The binder covered a largely helical patch of its target, a protein adenylyltransferase, together with a neighbouring strand and loops. This surface mixed nonpolar side chains with charged ones, most of them acidic.

Target sequence: MHRTVAEKIPEITEICRTHRVKTLELFGSAAGEGFDPATSDLDFVVEFEAMSPAEHADIYLDLARDLEALFARPVDLVEMAPIKNPYFRKAVEESRVPVYAAP

Starting minibinder, 81 residues: MKIGREILRRFFELAEDFLEKPEEELSDEDMEEIIEALREAKKYFSKRELKMIVNALFKPREDDMNDKQKELFEILLEIVN

Predicted structure:
Amino acid sequence: MHRTVAEKIPEITEICRTHRVKTLELFGSAAGEGFDPATSDLDFVVEFEAMSPAEHADIYLDLARDLEALFARPVDLVEMAPIKNPYFRKAVEESRVPVYAAP
Amino acid sequence: MKIGREILRRFFELAEDFLEKPEEELSDEDMEEIIEALREAKKYFSKRELKMIVNALFKPREDDMNDKQKELFEILLEIVN
């Protein structure tokens, strides 16, 4: 994983704990090759603990805001369960790198 | 910002439900309700925040959406771009 993300793991861990994240993983260029610190977005795949739809909406926004604030750049935050495109799902699974998992 | 969060939660719930249904179960009234919820949310959230939510809901399904779902996605993107 790119240094931009790796050096912030303690902060990411606290953010994920706060927002009831079950797992957070990095994918895309920051997980592999081609990340441009000047222009690239950060791509995360997330799984949340079980919660109501209303809680889910709130926590999704709050997690995204906290990650964008931490990295001072746009963040894409993807949940695997709604992904139906097999090519996109495969691409995420091939590049994903663990960042956080709840105990 | 309680009113804004209630509007956002409603938008999220309506959009998820719309995306899980086959086209024959979807109505223009359903679509209009979702569009209006997003327009109201613009009063409380930035365009970038709303664009992120719209993409989170719709983009993973982009290649498998029915015609009404595609139409809704295009309209929502116009609102938040």

Every structure and outcome described here was computed, and none was checked by measurement. The starting design, which had no reliably predicted position on the target, served as the first running best.

Trial 1 made the binder replacements M1E and E23N, and the result was expected to be a stronger binder. The design now took up a defined position, with E1 forming a salt bridge to target R65, which methionine could not have done. N23, in a loop, had no steady partner. The charge pair was a plausible cause, although it was not tested alone. Both replacements entered the running best.

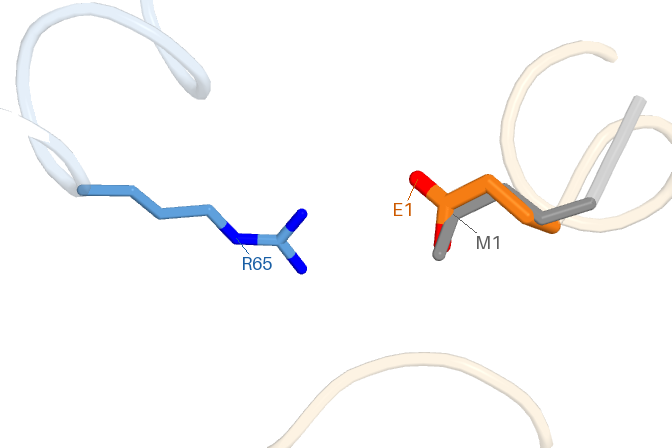
M1E beside target R65, with the old side chain in gray, the new one in orange and the target residue in blue. Here and below, any dashes link polar atoms that lie close in one sampled model; the text follows the consensus of the predictions, so the two can differ.

Trial 2 introduced E16N and E33K, giving what was expected to be an equally strong binder. In helix 1, E16 had grazed target P53 and H56, while the shorter, neutral asparagine grazed only P53. Position 33, in helix 2, made no lasting contact with either charge. Little had changed at the interface, and the running best stood.

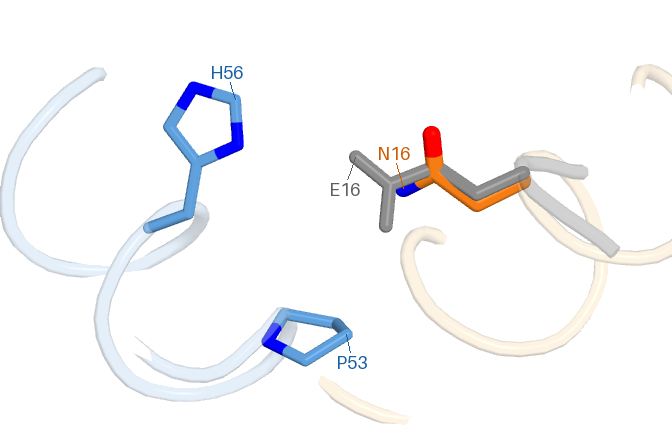
E16N with target P53 and H56.

Trial 3 combined D17G and F45Y, and a weaker binder was expected. The loop residue F45 had rested against target L61, whereas D17 had no steady contact. The variant could not be placed reliably and was dropped. Tyrosine's hydroxyl may have suited the nonpolar contact poorly, or the flexible glycine may have loosened helix 1.

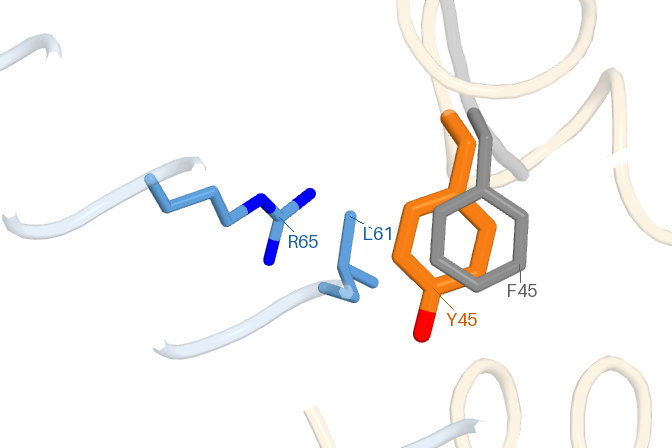
F45Y with target L61 and R65.

In trial 4, E13L, M52I and D63N left the expected binding strength about the same. L13 lay against target P53, as the glutamate had. In helix 3, I52 kept methionine's contact with target A64 and added E68, while binder I53 met target L61. N63 still touched target N85 but lacked the aspartate's hydrogen bond to it. Gains and losses may have cancelled, and nothing was carried forward.

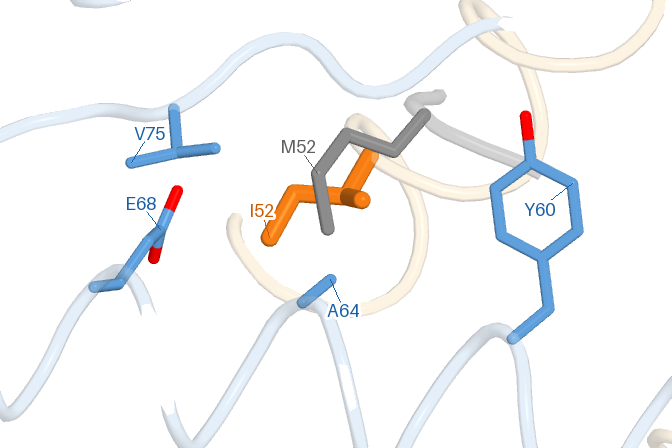
M52I with target Y60, A64, E68 and V75.

Trial 5 made E13I, E16N and E49L, and this design was expected to be a far stronger binder. In helix 3, E49 had lain against target L61 and formed a salt bridge with R65, whereas leucine only brushed target Y60, L61 and A64. I13 touched target P53 more lightly than E13 had and grazed A54, while binder N16 and F12 settled against that proline. Binder R48 gained a salt bridge to target D76, and binder M52 moved from target A64 to D76.

Removing three negative charges may have eased the approach to an acidic surface and let neighbouring residues fit better. No single replacement could be credited, and all three joined the running best.

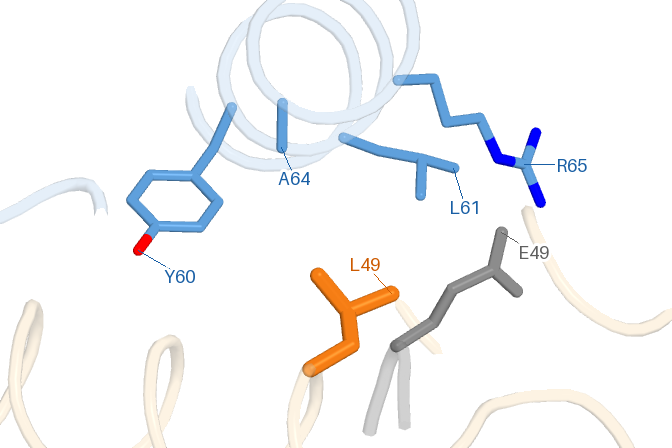
E49L with target Y60, L61, A64 and R65.

Trial 6, with K2S, P60I and D64S, was expected to yield a far weaker binder. Binder P60 had rested on target P82. Isoleucine met target I83 instead, S64 reached target K84, and position 2 stayed out of contact. Elsewhere, binder F12, F45 and L49 gained contacts with target Y60, R65 and L61, respectively, but F12 and N16 left target P53, and M52 left target D76. Proline restricts the backbone, so its loss from the loop may have contributed to this broad shift. The variant was discarded.

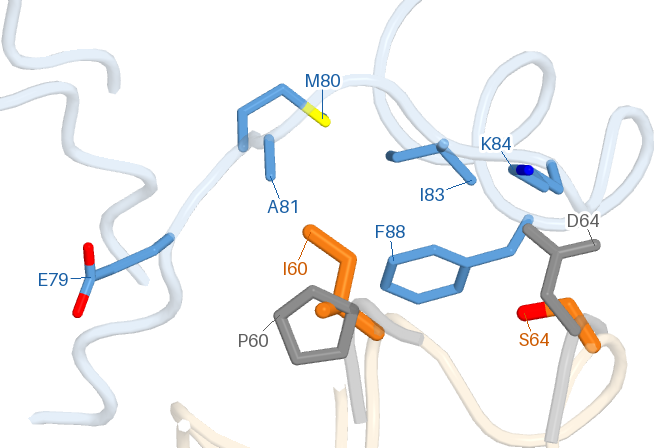
P60I and D64S, with the old binder laid onto the new pose, near target E79, M80, I83 and K84.

Trial 7 paired L8A with K59V, and the expectation was a much weaker binder. L8, in helix 1, had leaned on target L61, while K59 had no steady contact at this stage. No dependable complex was predicted for the variant, and it was set aside. Alanine may have been too short to cover the target leucine, and valine, which branches close to the backbone, may have unsettled the end of helix 3.

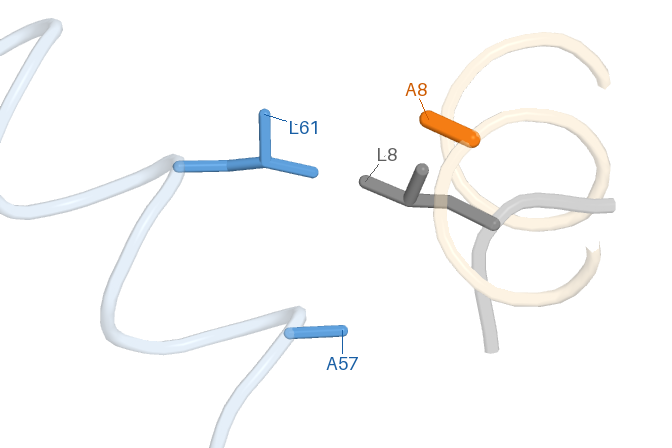
L8A with target A57 and L61.

In trial 8, F45W and R48S were expected to make a far weaker binder. F45 had touched target L61. From helix 3, R48 had formed salt bridges with target E68 and D76, lain against P74 and hydrogen-bonded to the backbone of V75. Serine had neither the reach nor the charge for that role, and tryptophan may have been too bulky for its site. Either could explain why the variant had no clear placement. Neither was kept.

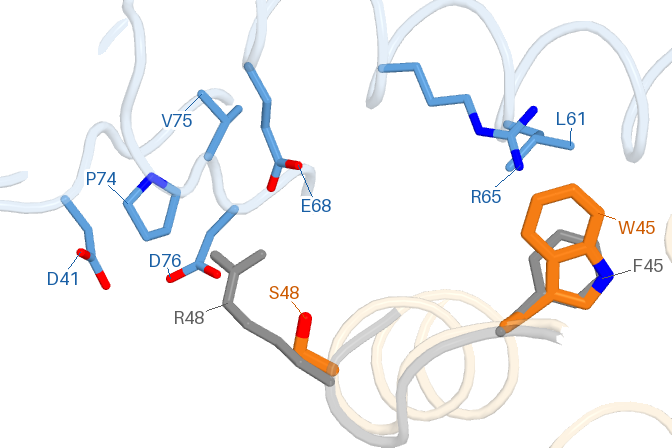
R48S and F45W, with the variant laid onto the earlier design's pose, near target L61, E68, P74, V75 and D76.

Trial 9 introduced I35K and D64S, and a stronger binder was expected. Neither position, in helix 2 and a loop respectively, touched the target steadily before or after, so the contacts did not explain the gain. The variant became the running best.

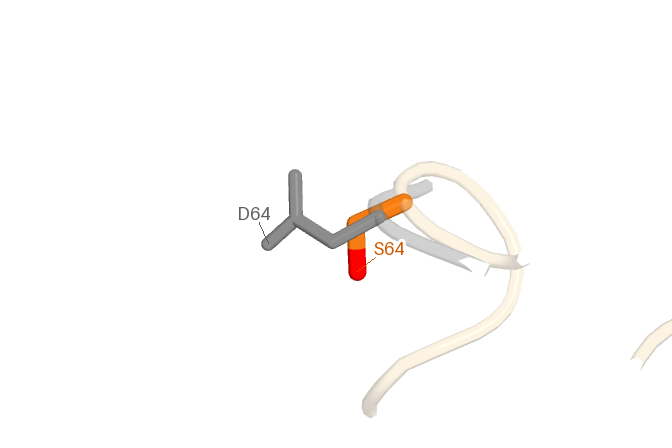
D64S, with no target residue close enough to be drawn.

Trial 10 made L57V, E71R and F73W, which together were expected to give a stronger binder. In helix 3, L57 had just reached target H56, and the shorter valine lost that touch. Positions 71 and 73, in helix 4, remained without steady target contacts. The interface offered no clear explanation, though an effect on the binder's own fold was possible. All three were carried forward.

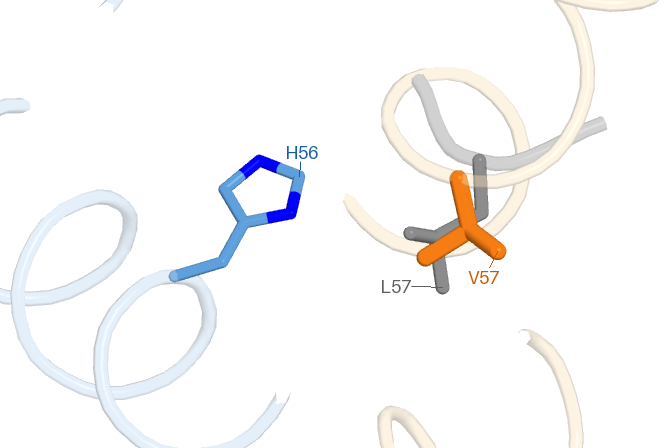
L57V with target H56.

With E1W and R9K, the design in trial 11 was expected to be a far weaker binder. E1 had paired with target R65, and R9, in helix 1, had lain along target A54 and D58 while forming a salt bridge to the latter. Tryptophan removed the first charge pair. Lysine kept a positive charge but lacked arginine's flat, branched hydrogen-bonding tip, which may also have mattered. The variant had no trustworthy position on the target and was dropped.

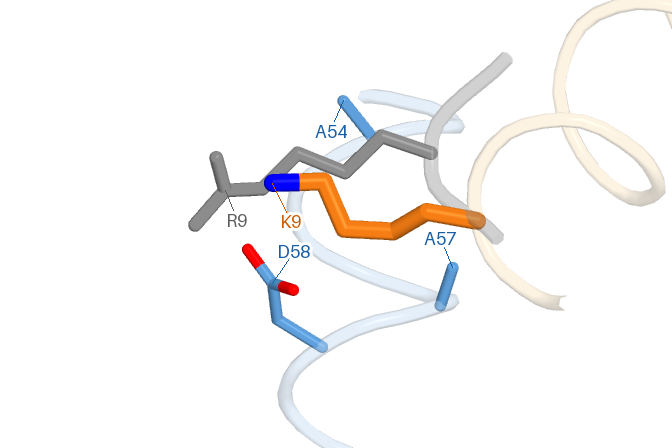
R9K with target A54, A57 and D58.

Trial 12 tested I13V and K59I, and a much weaker binder was expected. V13 rested on target A54, where isoleucine had skimmed both P53 and A54. In the running best, K59 now lay against target M80, but isoleucine only grazed target E79 and A81. Binder A56 lost target E79, and binder P60 lost both E79 and M80. A looser hold on this target loop was a likely cause, and the running best was retained.

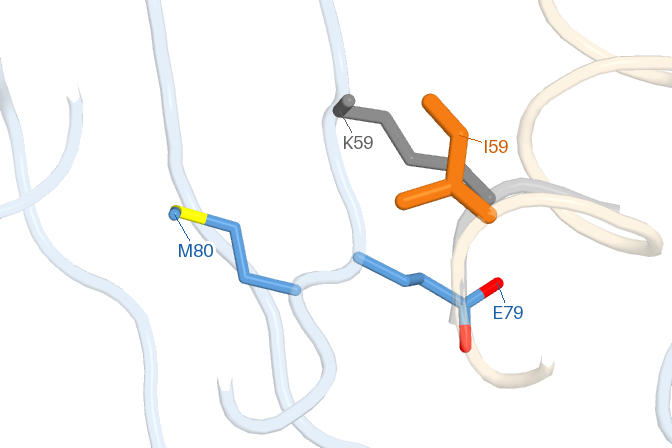
K59I with target E79 and M80.

Trial 13 combined N16H, L49E and L50A into what was expected to be a far weaker binder. H16 kept the contact with target P53 and added a hydrogen bond to H56. E49 traded leucine's light touch on target L61 for a salt bridge with R65, and position 50 stayed out of contact. Binder R5, L8 and D63 also gained interactions, but helix 3 lost ground: M52, I53 and A56 parted from target D76, Y60 and E79, respectively.

As in trial 5, the design with leucine at position 49 was favored over the one with the salt bridge, although other replacements accompanied it both times. The new polar bonds apparently failed to make up for the lost packing, and the variant was not kept.

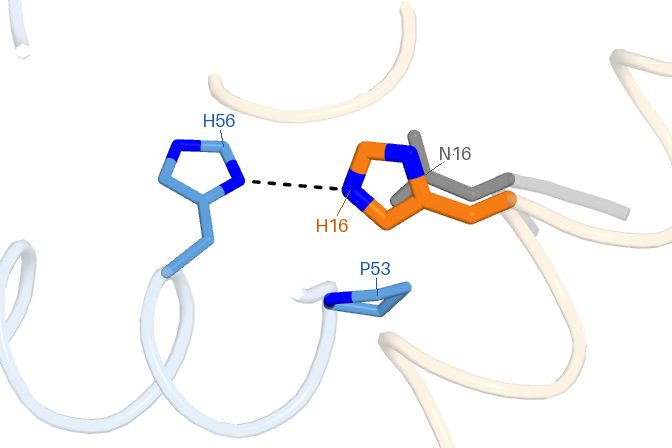
N16H with target P53 and H56.

In trial 14, R48Y and P60M were expected to produce a much weaker binder. Uncharged tyrosine could not reproduce the salt bridges from R48 to target E68 and D76. Methionine gave up the rigidity of P60, which had sat against target E79 and M80. Either loss may have left the binder without a well-defined position, and both replacements were discarded.

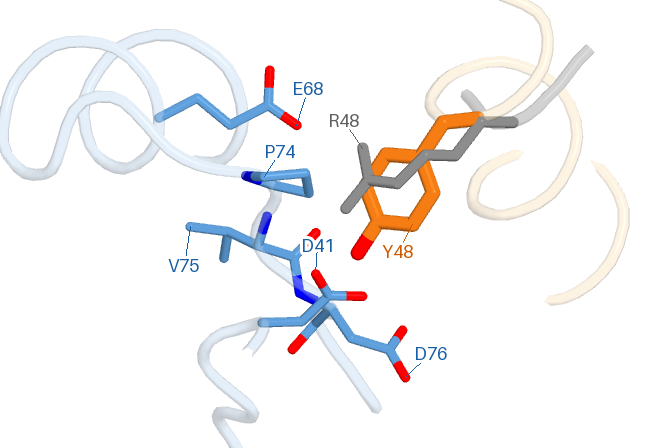
R48Y with target E68, P74, V75 and D76.

Trial 15 made R9L and R48V, and the variant was expected to be a far weaker binder. Nonpolar side chains replaced the arginines that had paired with target D58 and with target E68 and D76. Covering acidic groups without supplying polar partners is generally costly, which may explain why no convincing complex emerged. The running best was unchanged.

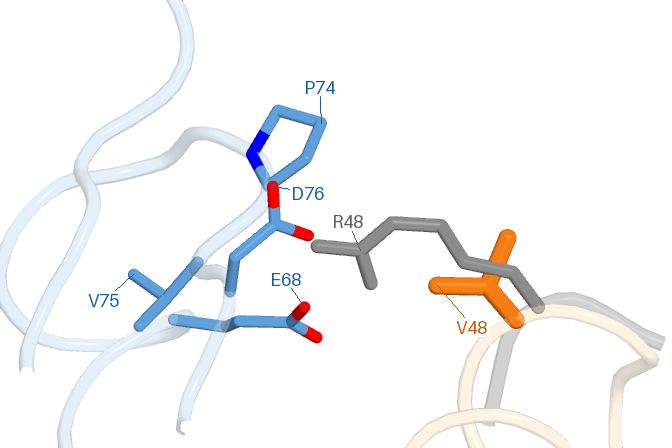
R48V, with the variant laid onto the earlier design's pose, near target E68, P74, V75 and D76.

Trial 16 introduced R9Y and R48I, and a far weaker binder was again expected. Tyrosine offered a hydroxyl and isoleucine more bulk than valine, but neither could form the arginines' salt bridges with target D58, E68 and D76. The variant could not be positioned reliably and was dropped, suggesting that bulk was no substitute for these interactions.

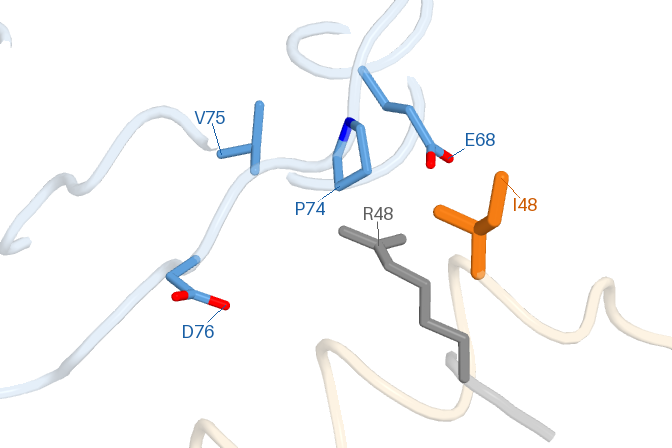
R48I with target E68, P74, V75 and D76.

The best design overall came from trial 10 and carried M1E, E13I, E16N, E23N, I35K, E49L, L57V, D64S, E71R and F73W. Its interface was predicted with confidence, and it was expected to be a far stronger binder than the starting design.

Final sequence: EKIGREILRRFFILANDFLEKPNEELSDEDMEEIKEALREAKKYFSKRLLKMIVNAVFKPREDSMNDKQKRLWEILLEIVN

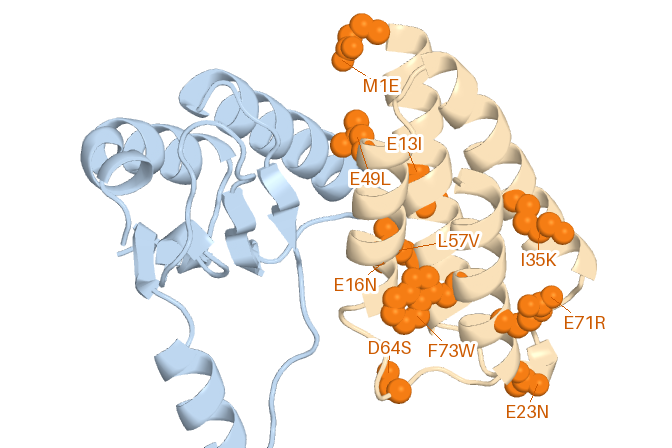
The whole final complex, with the target in pale blue, the binder in pale orange and side chains that differ from the start as orange spheres.

The predictions favored a binder that met this target's acidic residues with arginines: R48 for target E68 and D76, R9 for target D58, and R5 for target D58 and D62. R5, which was never varied, also lay close to the like charge of target R65, a residue paired with the acidic binder E1. Nonpolar side chains supplied most of the remaining interface, with L8 and F45 on target L61, F12 on target P53, H56 and A57, I53 and A56 on target Y60, and M52 against target D76. The neutral N16 rested on target P53, while the long K59 and rigid P60 together held the target loop at E79 and M80.

The predictions disfavored designs that replaced binder R9 or R48, shortened L8, enlarged F45, put valine or isoleucine at position 59, or removed P60. They also preferred uncharged side chains to the set of glutamates at binder positions 13, 16 and 49, even at the cost of a salt bridge. Because replacements always came in groups, each preference at a single position remained an inference.